# Side-chain recognition between a minibinder and a nucleotidyl transferase domain protein

A tryptophan on a loop was the landmark of this site, a surface where aromatic and aliphatic side chains mingled with charges of both signs. It belonged to the target, a polymerase nucleotidyl transferase domain-containing protein from Gammaproteobacteria.

Target sequence: MENMEDFKADLTKLSSLQIVRKHVFNGQSKILCEDMVYELKEEICSYLNIDFNDVVLVGSGKMGFSIKPSRRYGEFNDDSDLDIAIVSPHLFHTVWKEAFSYKKSRAYWPDSDSFFQFLAAGWVRPDKLPSSKYFEFTGHWWNFFNKVTSSAKYGPYKIRAGLYQSWFFLEEYQKICVEQCIDEVKK

Starting minibinder, 66 residues: MSDEEEKKAYERLERLFKLAGVNAEENPELYEMWKEFIKQIVVSGDSDIDDDDLVILLNFFKRMLK

Modelled complex:
Amino acid sequence: MENMEDFKADLTKLSSLQIVRKHVFNGQSKILCEDMVYELKEEICSYLNIDFNDVVLVGSGKMGFSIKPSRRYGEFNDDSDLDIAIVSPHLFHTVWKEAFSYKKSRAYWPDSDSFFQFLAAGWVRPDKLPSSKYFEFTGHWWNFFNKVTSSAKYGPYKIRAGLYQSWFFLEEYQKICVEQCIDEVKK
Amino acid sequence: MSDEEEKKAYERLERLFKLAGVNAEENPELYEMWKEFIKQIVVSGDSDIDDDDLVILLNFFKRMLK
């Protein structure tokens, strides 16, 4: 795979941030054509009322292969997800306030410890949100992303999205994956 | 917390540090934070988190503490 070879060649030449920008954020998806990527981003940004440019296809759905620790250099396949990163300080802040209030209420929330740990890293995990009628963000989020997935407009893949406080935290997440690739090459 | 739950927590903690490439003895503050965190995950029954995501989070906090 030529793009994987180009990525590996850069591990000894570029900084982790340069590799994230060059390979994760820049360029076309190896899986979805440009029109499909446009339509997916348009659908998401319109629903969430966020900037079109703050919705990014990442992961193996973008690069054609994974840089996650347990699946490093595994190629995108029929069982792969399309991973969307969404950057919104406003939505992040809104979720944080609602999550704080929900936790303070002492309502049932078995995932709260993990939710807040990811939150501290600038990452809202939608799969760790409270699934209660008294926490409406969860239902709105999953109703939308499950609808997008079931439409099959973008192939047979699950559309999974994470919410980031800022580009700084999204970049930190991606840099960690790249730095493990760099470390693997060096030893 | 039961003995079985404690065993599960330490086994997962060891697996996560190995997968992250992080030496626990060189990172004692991180280890103690994550020991308590993983114990809470086990007690609460929140076991569906992918180890890859936890490894990324572990490394995020390693950077923050160092």
């Amino acid at each position: 795979m030529e793009n994987m070879e180009d990525f590996k060649a850069d591990l000894t030449k570029l900084s982790s941030l340069q590799i994230v920008r060059k390979h994760v954020f820049n360029g076309q998806s190896k899986i979805l054509c440009e029109d499909m990527v446009y339509e997916l981003k348009e659908e998401i940004c319109s629903y969430l009322n966020i900037d079109f440019n703050d919705v990014v296809l990442v992961g193996s759905g973008k690069m054609g292969f994974s840089i996650k620790p347990s699946r490093r250099y595994g190629e995108f396949n029929d069982d792969s997800d399309l991973d969307i990163a969404i950057v919104s300080p406003h939505l992040f802040h809104t979720v944080w306030k609602e999550a704080f209030s929900y936790k303070k209420s002492r309502a049932y929330w078995p995932d709260s410890d993990s939710f807040f740990q990811f939150l501290a890293a600038g990452w809202v995990r939608p799969d760790k949100l409270p699934s209660s009628k008294y926490f409406e963000f969860t239902g709105h989020w999953w109703n939308f992303f499950n609808k997008v997935t079931s439409s099959a407009k973008y192939g047979p893949y699950k559309i999974r999205a994470g919410l980031y406080q800022s580009w700084f935290f999204l970049e930190e997440y991606q840099k960690i994956c790249v730095e493990q690739c760099i470390d693997e090459v060096k030893k | 917390m039961s003995d079985e739950e404690e065993k599960k927590a330490y086994e997962r903690l060891e697996r996560l540090f190995k997968l992250a490439g992080v030496n626990a003895e060189e990172n004692p503050e991180l280890y103690e934070m994550w020991k308590e965190f993983i114990k809470q995950i086990v007690v609460s029954g929140d076991s569906d988190i992918d180890d890859d995501d936890l490894v990324i989070l572990l490394n995020f906090f390693k950077r923050m503490l160092k």

All structures and outcomes described here were predicted by computation, and none was tested at the bench.

The binder's third helix supplied most of the interface, touching target Trp123, Phe118 and Ile176 among others. Its second helix and the following loop met the target from Pro110 to Lys128, while its first helix reached Pro69, Ser70 and Gln180. Each mutant was made from the best design so far, the incumbent, and compared with it. An edit was carried forward only when the mutant ranked higher.

## Phe61→Ile

Binder Phe61, in the third helix, rested against target Ala120. Predicted binding after Phe61→Ile was worse than that of the incumbent. Isoleucine only grazed target Gln117, and binder Leu19 and Ile56 both lost touch with target Pro69. The shorter, branched side chain probably could not match the reach of the ring.

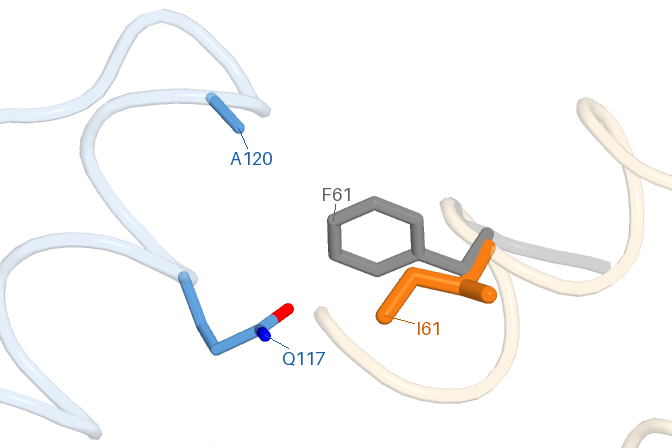
Phe61→Ile, with the old side chain in gray, the new one in orange, and target Gln117 and Ala120 in blue. These views use one predicted model apiece and draw its polar contacts as dashes; the text follows the consensus of the predictions, so the two can differ.

## Asp46→Thr

Asp46, in the binder loop, formed a salt bridge with target Lys128 and a hydrogen bond with Ser114, while lying against the like-charged Asp111. The modeled complex suggested that Asp46→Thr left binding about the same, so aspartate stayed. Threonine touched target Pro110 and hydrogen-bonded to Asp111, and binder Ile56 lost its contact with target Pro69. Replacing a repulsion with a hydrogen bond may have offset the lost interactions.

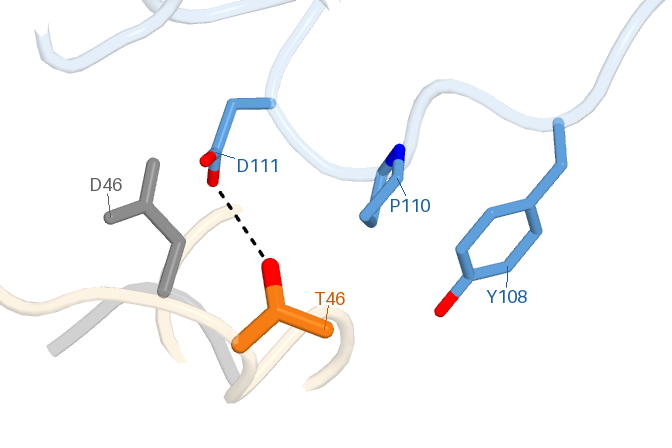
Asp46→Thr, with the old binder laid onto the new pose beside target Tyr108, Pro110 and Asp111.

## Ser47→Asp

Ser47, next along the binder loop, had no persistent contact with the target. The predicted effect of Ser47→Asp on binding was strongly positive, and this mutant became the incumbent. Aspartate found no lasting partner either, although binder Phe61 gained contact with target Gln117. The contacts did not explain so large a gain; altered loop conformation or longer-range electrostatics might have contributed.

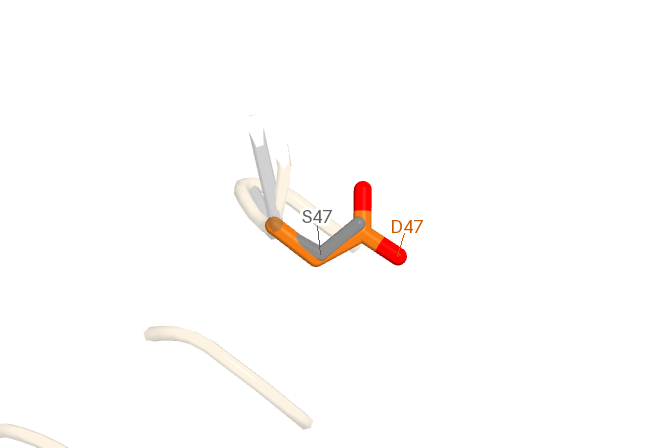
Ser47→Asp, with no target residue near enough to be drawn.

## Asp53→Met

Binder Asp53, in the third helix, lay against target Phe118 and Trp123 and formed a salt bridge with Arg125. Compared with the incumbent, Asp53→Met produced much looser predicted binding. The mutant could not be placed reliably on the target, so its contacts were unknown. A likely cause was the loss of the charge pair, which methionine could not replace despite its suitability for aromatic neighbors.

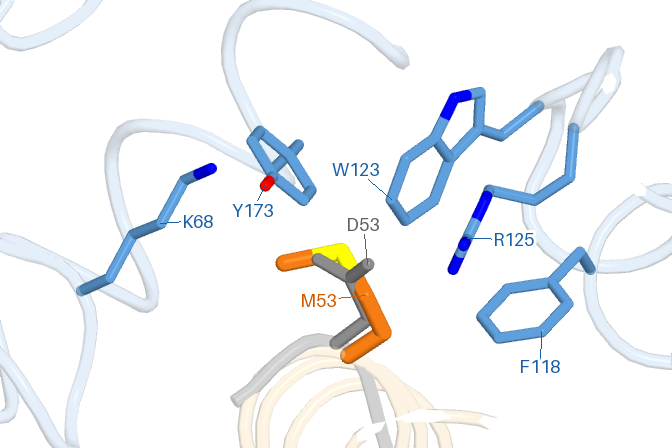
Asp53→Met among target Lys68, Phe118, Trp123, Arg125 and Tyr173.

## Asn59→Leu

Farther along the third helix, binder Asn59 leaned on target Ile176. Computed binding after Asn59→Leu was better than that of the incumbent, and the edit was carried forward. Leucine kept that contact and also reached target Gln180. A hydrocarbon side chain presumably suited the nonpolar isoleucine better than an amide did, and leucine's greater preference for helices may have helped.

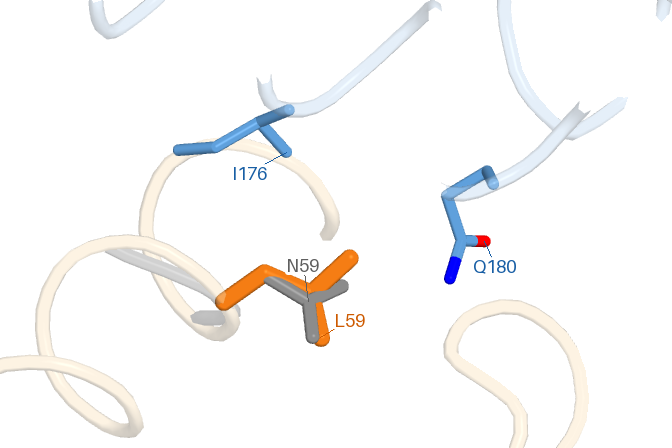
Asn59→Leu beside target Ile176 and Gln180.

## Leu19→Tyr

In the incumbent's first helix, Leu19 touched target Ser70. Modeling indicated that Leu19→Tyr loosened binding. Tyrosine made only glancing contact with target Gln180, and the hydrogen bond from the backbone of binder Ala20 to that glutamine disappeared. The bulky, rigid ring may have been hard to accommodate, though the contacts alone did not establish the cause.

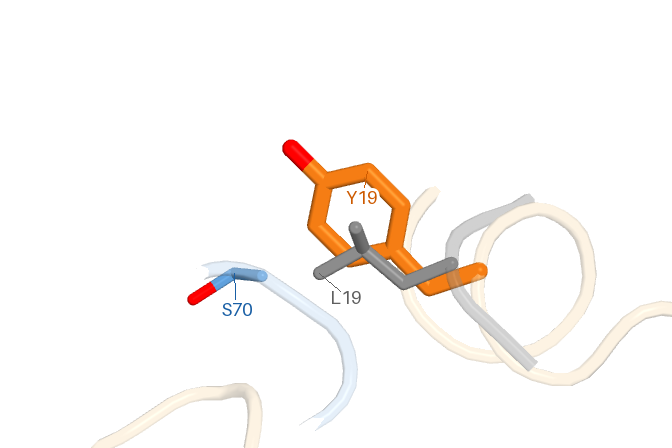
Leu19→Tyr near target Ser70.

## Phe37→Asn

Binder Phe37, in the second helix, lay across target Ser114 and Gln117. The computed effect of Phe37→Asn on binding was strongly negative. Asparagine hydrogen-bonded to Gln117, but binder Ser44 lost its hydrogen bond to the backbone of target Pro110. Although the ring's partners were polar, its broad surface apparently seated this helix better than a small amide could.

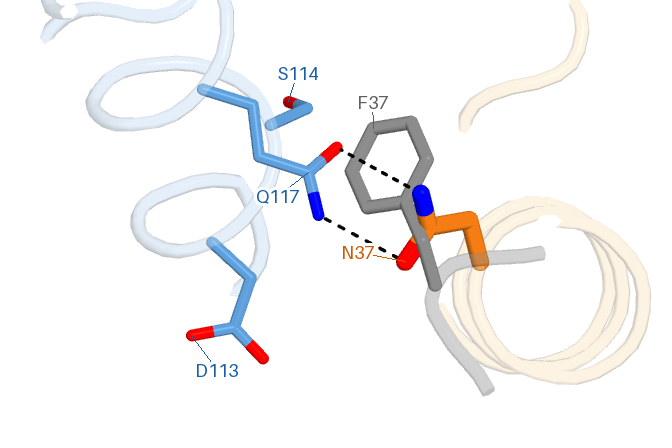
Phe37→Asn facing target Asp113, Ser114 and Gln117.

## Gln40→Lys

Gln40, a turn farther along the second helix, only brushed target Asp113 in the incumbent. Gln40→Lys produced tighter predicted binding, and the mutant took over as incumbent. Lysine settled more fully against Asp113. Attraction between opposite charges was a plausible reason, although the model showed no salt bridge.

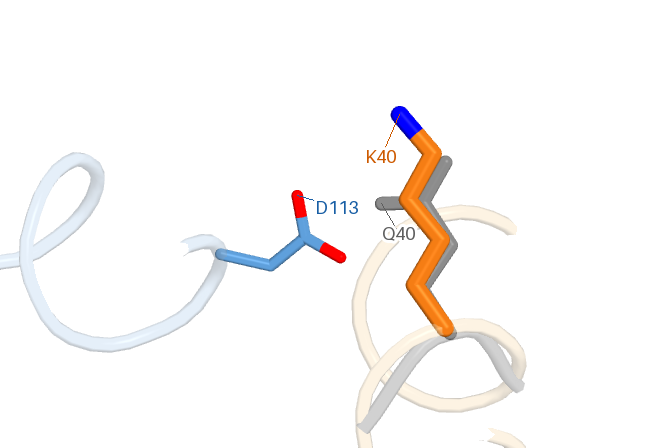
Gln40→Lys beside target Asp113.

## Leu19→Ala

Binder Leu19 now rested on both Pro69 and Ser70 of the target. After Leu19→Ala, expected binding was on par with that of the incumbent, and leucine was retained. Alanine skimmed target Gln180, and binder Ala20 again lost its backbone hydrogen bond. Neither that bond nor the leucine's packing seemed essential, which pointed to the ring itself as tyrosine's liability.

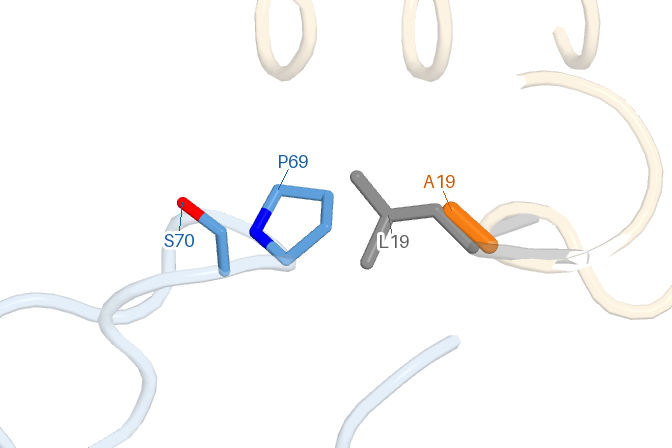
Leu19→Ala near target Pro69 and Ser70.

## Asp46→Lys

Binder Asp46 still paired with target Lys128 and Ser114, close to Asp111. The modeled complex suggested that the charge reversal Asp46→Lys greatly loosened binding. Lysine touched target Pro110 and formed a salt bridge with Asp111, but the original pairings were gone, as was the bond from binder Ser44 to Pro110. A long, positive side chain near target Lys128 probably disturbed the loop more than the new bridge could repay.

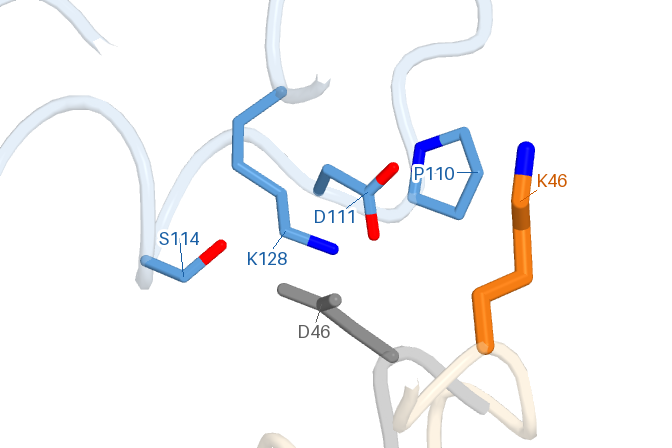
Asp46→Lys among target Pro110, Asp111, Ser114 and Lys128.

## Ile56→Tyr

Binder Ile56, in the third helix, nestled among target Pro69, Tyr173, Ile176 and Cys177. The predicted effect of Ile56→Tyr on binding was neutral, and the incumbent stood. Tyrosine kept Tyr173 and Ile176 and exchanged the others for Trp123. Binder Phe61 regained target Ala120, while binder Val55 parted from Pro69. The gains and losses in packing appeared to cancel.

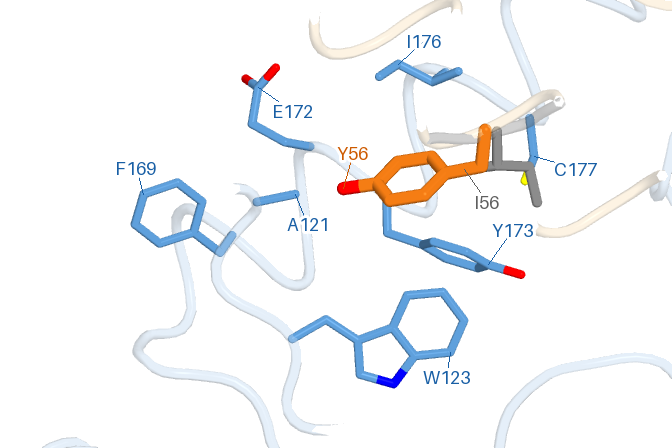
Ile56→Tyr with surrounding target residues, including Trp123, Tyr173, Ile176 and Cys177.

## Ile56→Val

Ile56→Val trimmed a carbon from the same binder side chain, whose partners ran from target Pro69 to Cys177. Against the incumbent, it produced equivalent modeled binding and was not kept. Valine touched only target Tyr173 and Ile176, while binder Asp53 gained a hydrogen bond to Tyr173. Covering those target residues, as isoleucine, tyrosine and valine all did, may have been enough.

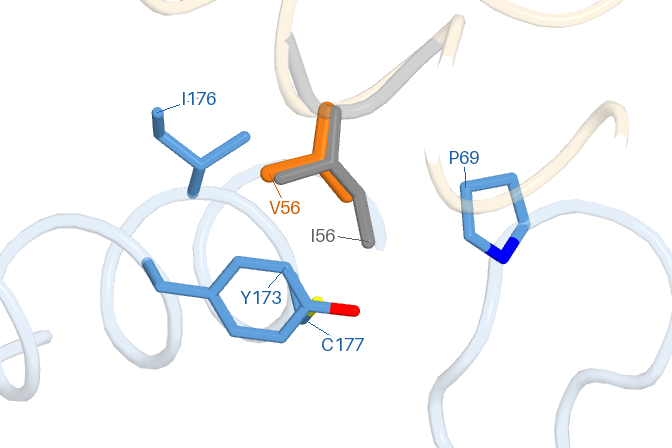
Ile56→Val among target Pro69, Tyr173, Ile176 and Cys177.

## Ala20→His

Binder Ala20, in the first helix, hydrogen-bonded through its backbone to target Gln180. Binding after Ala20→His was predicted to be worse than that of the incumbent. Histidine scarcely met Gln180, and neighboring binder Leu19 came away from target Pro69 and Ser70. Since similar losses had been tolerated with Leu19→Ala, crowding by the larger side chain was a likelier cause than the missing contacts.

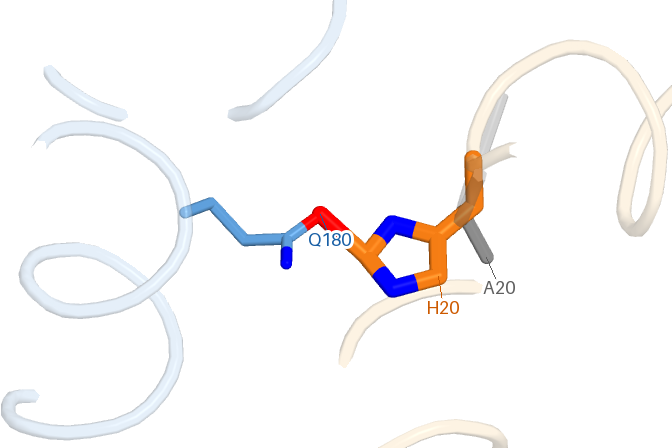
Ala20→His beside target Gln180.

## Asp46→His

Asp46→His put an imidazole ring in place of the binder carboxylate that engaged target Lys128 and Ser114. In the modeled complex, the edit loosened binding. Histidine lay against target Pro110 and Asp111 without a hydrogen bond or salt bridge, and binder Ser44 lost its bond to Pro110. That bond had survived threonine but not lysine, suggesting that larger side chains displaced this part of the binder.

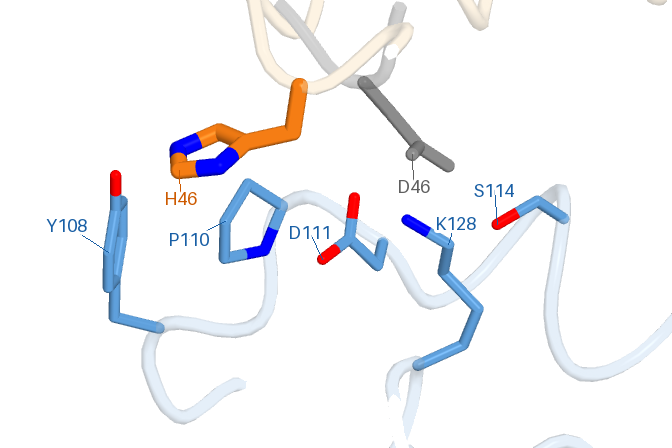
Asp46→His among target Tyr108, Pro110, Asp111, Ser114 and Lys128.

## Ile41→Leu

Binder Ile41, in the second helix, made marginal contact with target Ser114. The computed effect of Ile41→Leu on binding was neutral, so isoleucine remained. Leucine sat more closely against Ser114, but exchanging nonpolar isomers beside a small polar residue probably offered little energy.

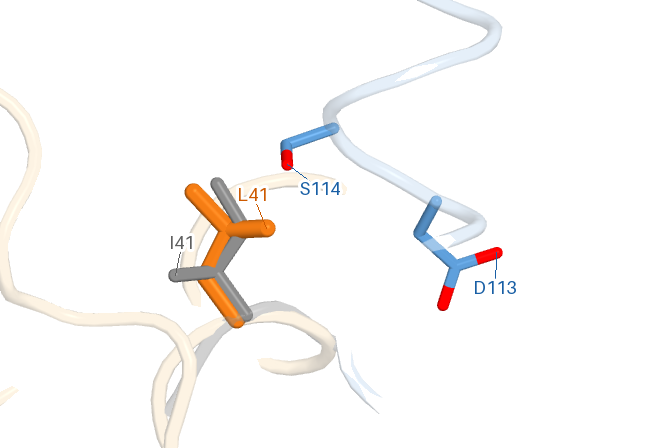
Ile41→Leu near target Asp113 and Ser114.

## Leu19→Glu

Leu19→Glu introduced a negative charge where the binder's leucine met target Pro69 and Ser70. It produced predicted binding equivalent to the incumbent's and was not carried forward. Glutamate lightly touched target Ser70 and Gln180. Binder Ala20 lost its hydrogen bond, while binder Asp53 gained a salt bridge with target Lys68. The flexible side chain could presumably remain in solvent at little cost.

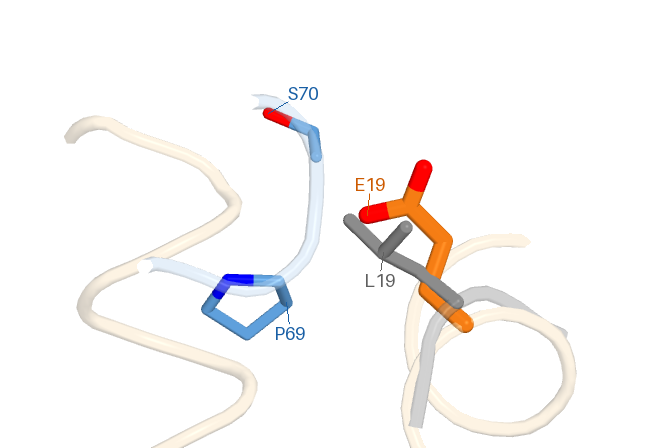
Leu19→Glu near target Pro69 and Ser70.

## Leu19→Lys

Leu19→Lys placed the opposite charge at the same binder position, again replacing the leucine on target Pro69 and Ser70. Modeled binding was on par with that of the incumbent, which stayed in place. Lysine only grazed target Gln180, and the changes at binder Ala20 and Asp53 matched those seen with glutamate. Charge therefore seemed to matter little here.

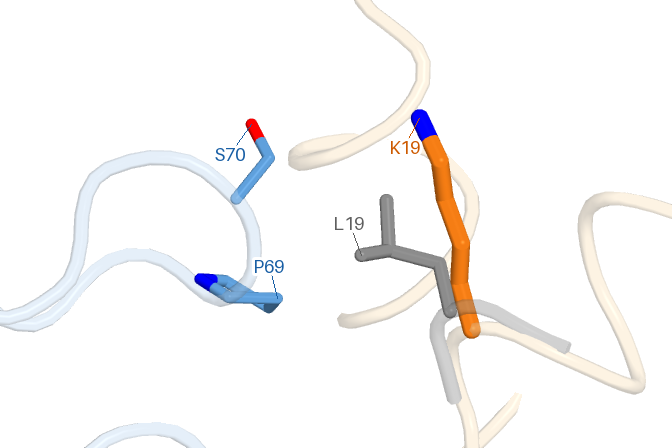
Leu19→Lys near target Pro69 and Ser70.

## Phe61→Leu

In the incumbent, Phe61 rested against target Gln117. The model suggested that Phe61→Leu loosened binding, and phenylalanine was retained. Leucine made only faint contact with Gln117, as isoleucine had. The shared result implied that hydrophobicity alone was insufficient, and that the ring's reach or flat shape mattered.

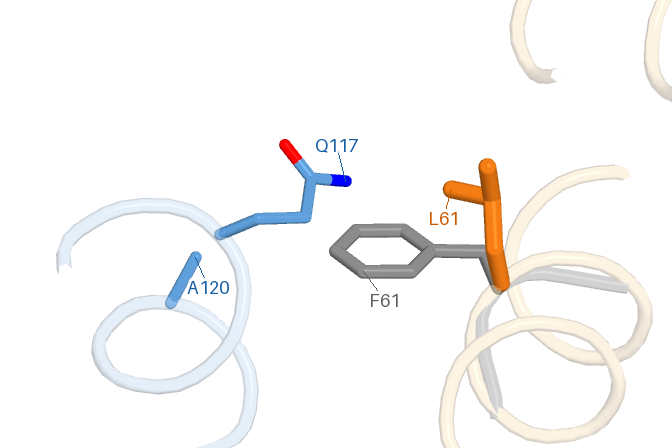
Phe61→Leu beside target Gln117 and Ala120.

## Ser47→Asp + Asn59→Leu + Gln40→Lys

The best design overall carried these three edits, and its predicted binding was far better than that of the starting design.

Final sequence: MSDEEEKKAYERLERLFKLAGVNAEENPELYEMWKEFIKKIVVSGDDDIDDDDLVILLLFFKRMLK

Its interface was modeled with confidence. Besides the contacts of Lys40 and Leu59, it included salt bridges from binder Asp48 to target Lys128 and from binder Arg63 to target Glu172 and Glu179.

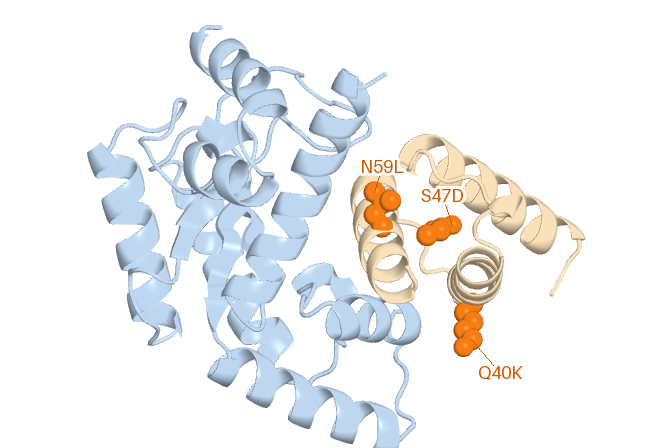
The final complex, with the target in pale blue, the binder in pale orange, and the side chains from Gln40→Lys + Ser47→Asp + Asn59→Leu as orange spheres.

## What the target wanted from a binder

On the binder's third helix, the predictions favored nonpolar packing combined with a matched charge: aspartate at 53 for target Arg125, leucine at 59 against target Ile176, and phenylalanine at 61 near target Gln117. Binder position 56 accepted several sizes of largely nonpolar side chain. Binder Asp52, Leu57, Phe60 and Arg63 also lined the interface, but were never varied.

On the second helix and loop, the models favored phenylalanine at 37, lysine at 40 opposite target Asp113, and a small polar residue, aspartate or threonine, at 46. Aspartate at 47 was strongly preferred to serine despite having no steady partner.

The predictions argued against methionine at binder position 53, asparagine at 37 and lysine at 46 above all, even though the last two formed new polar bonds. They also disfavored histidine at 20 or 46, aliphatic replacements at 61, and tyrosine at 19, a position that otherwise tolerated a small side chain or either charge.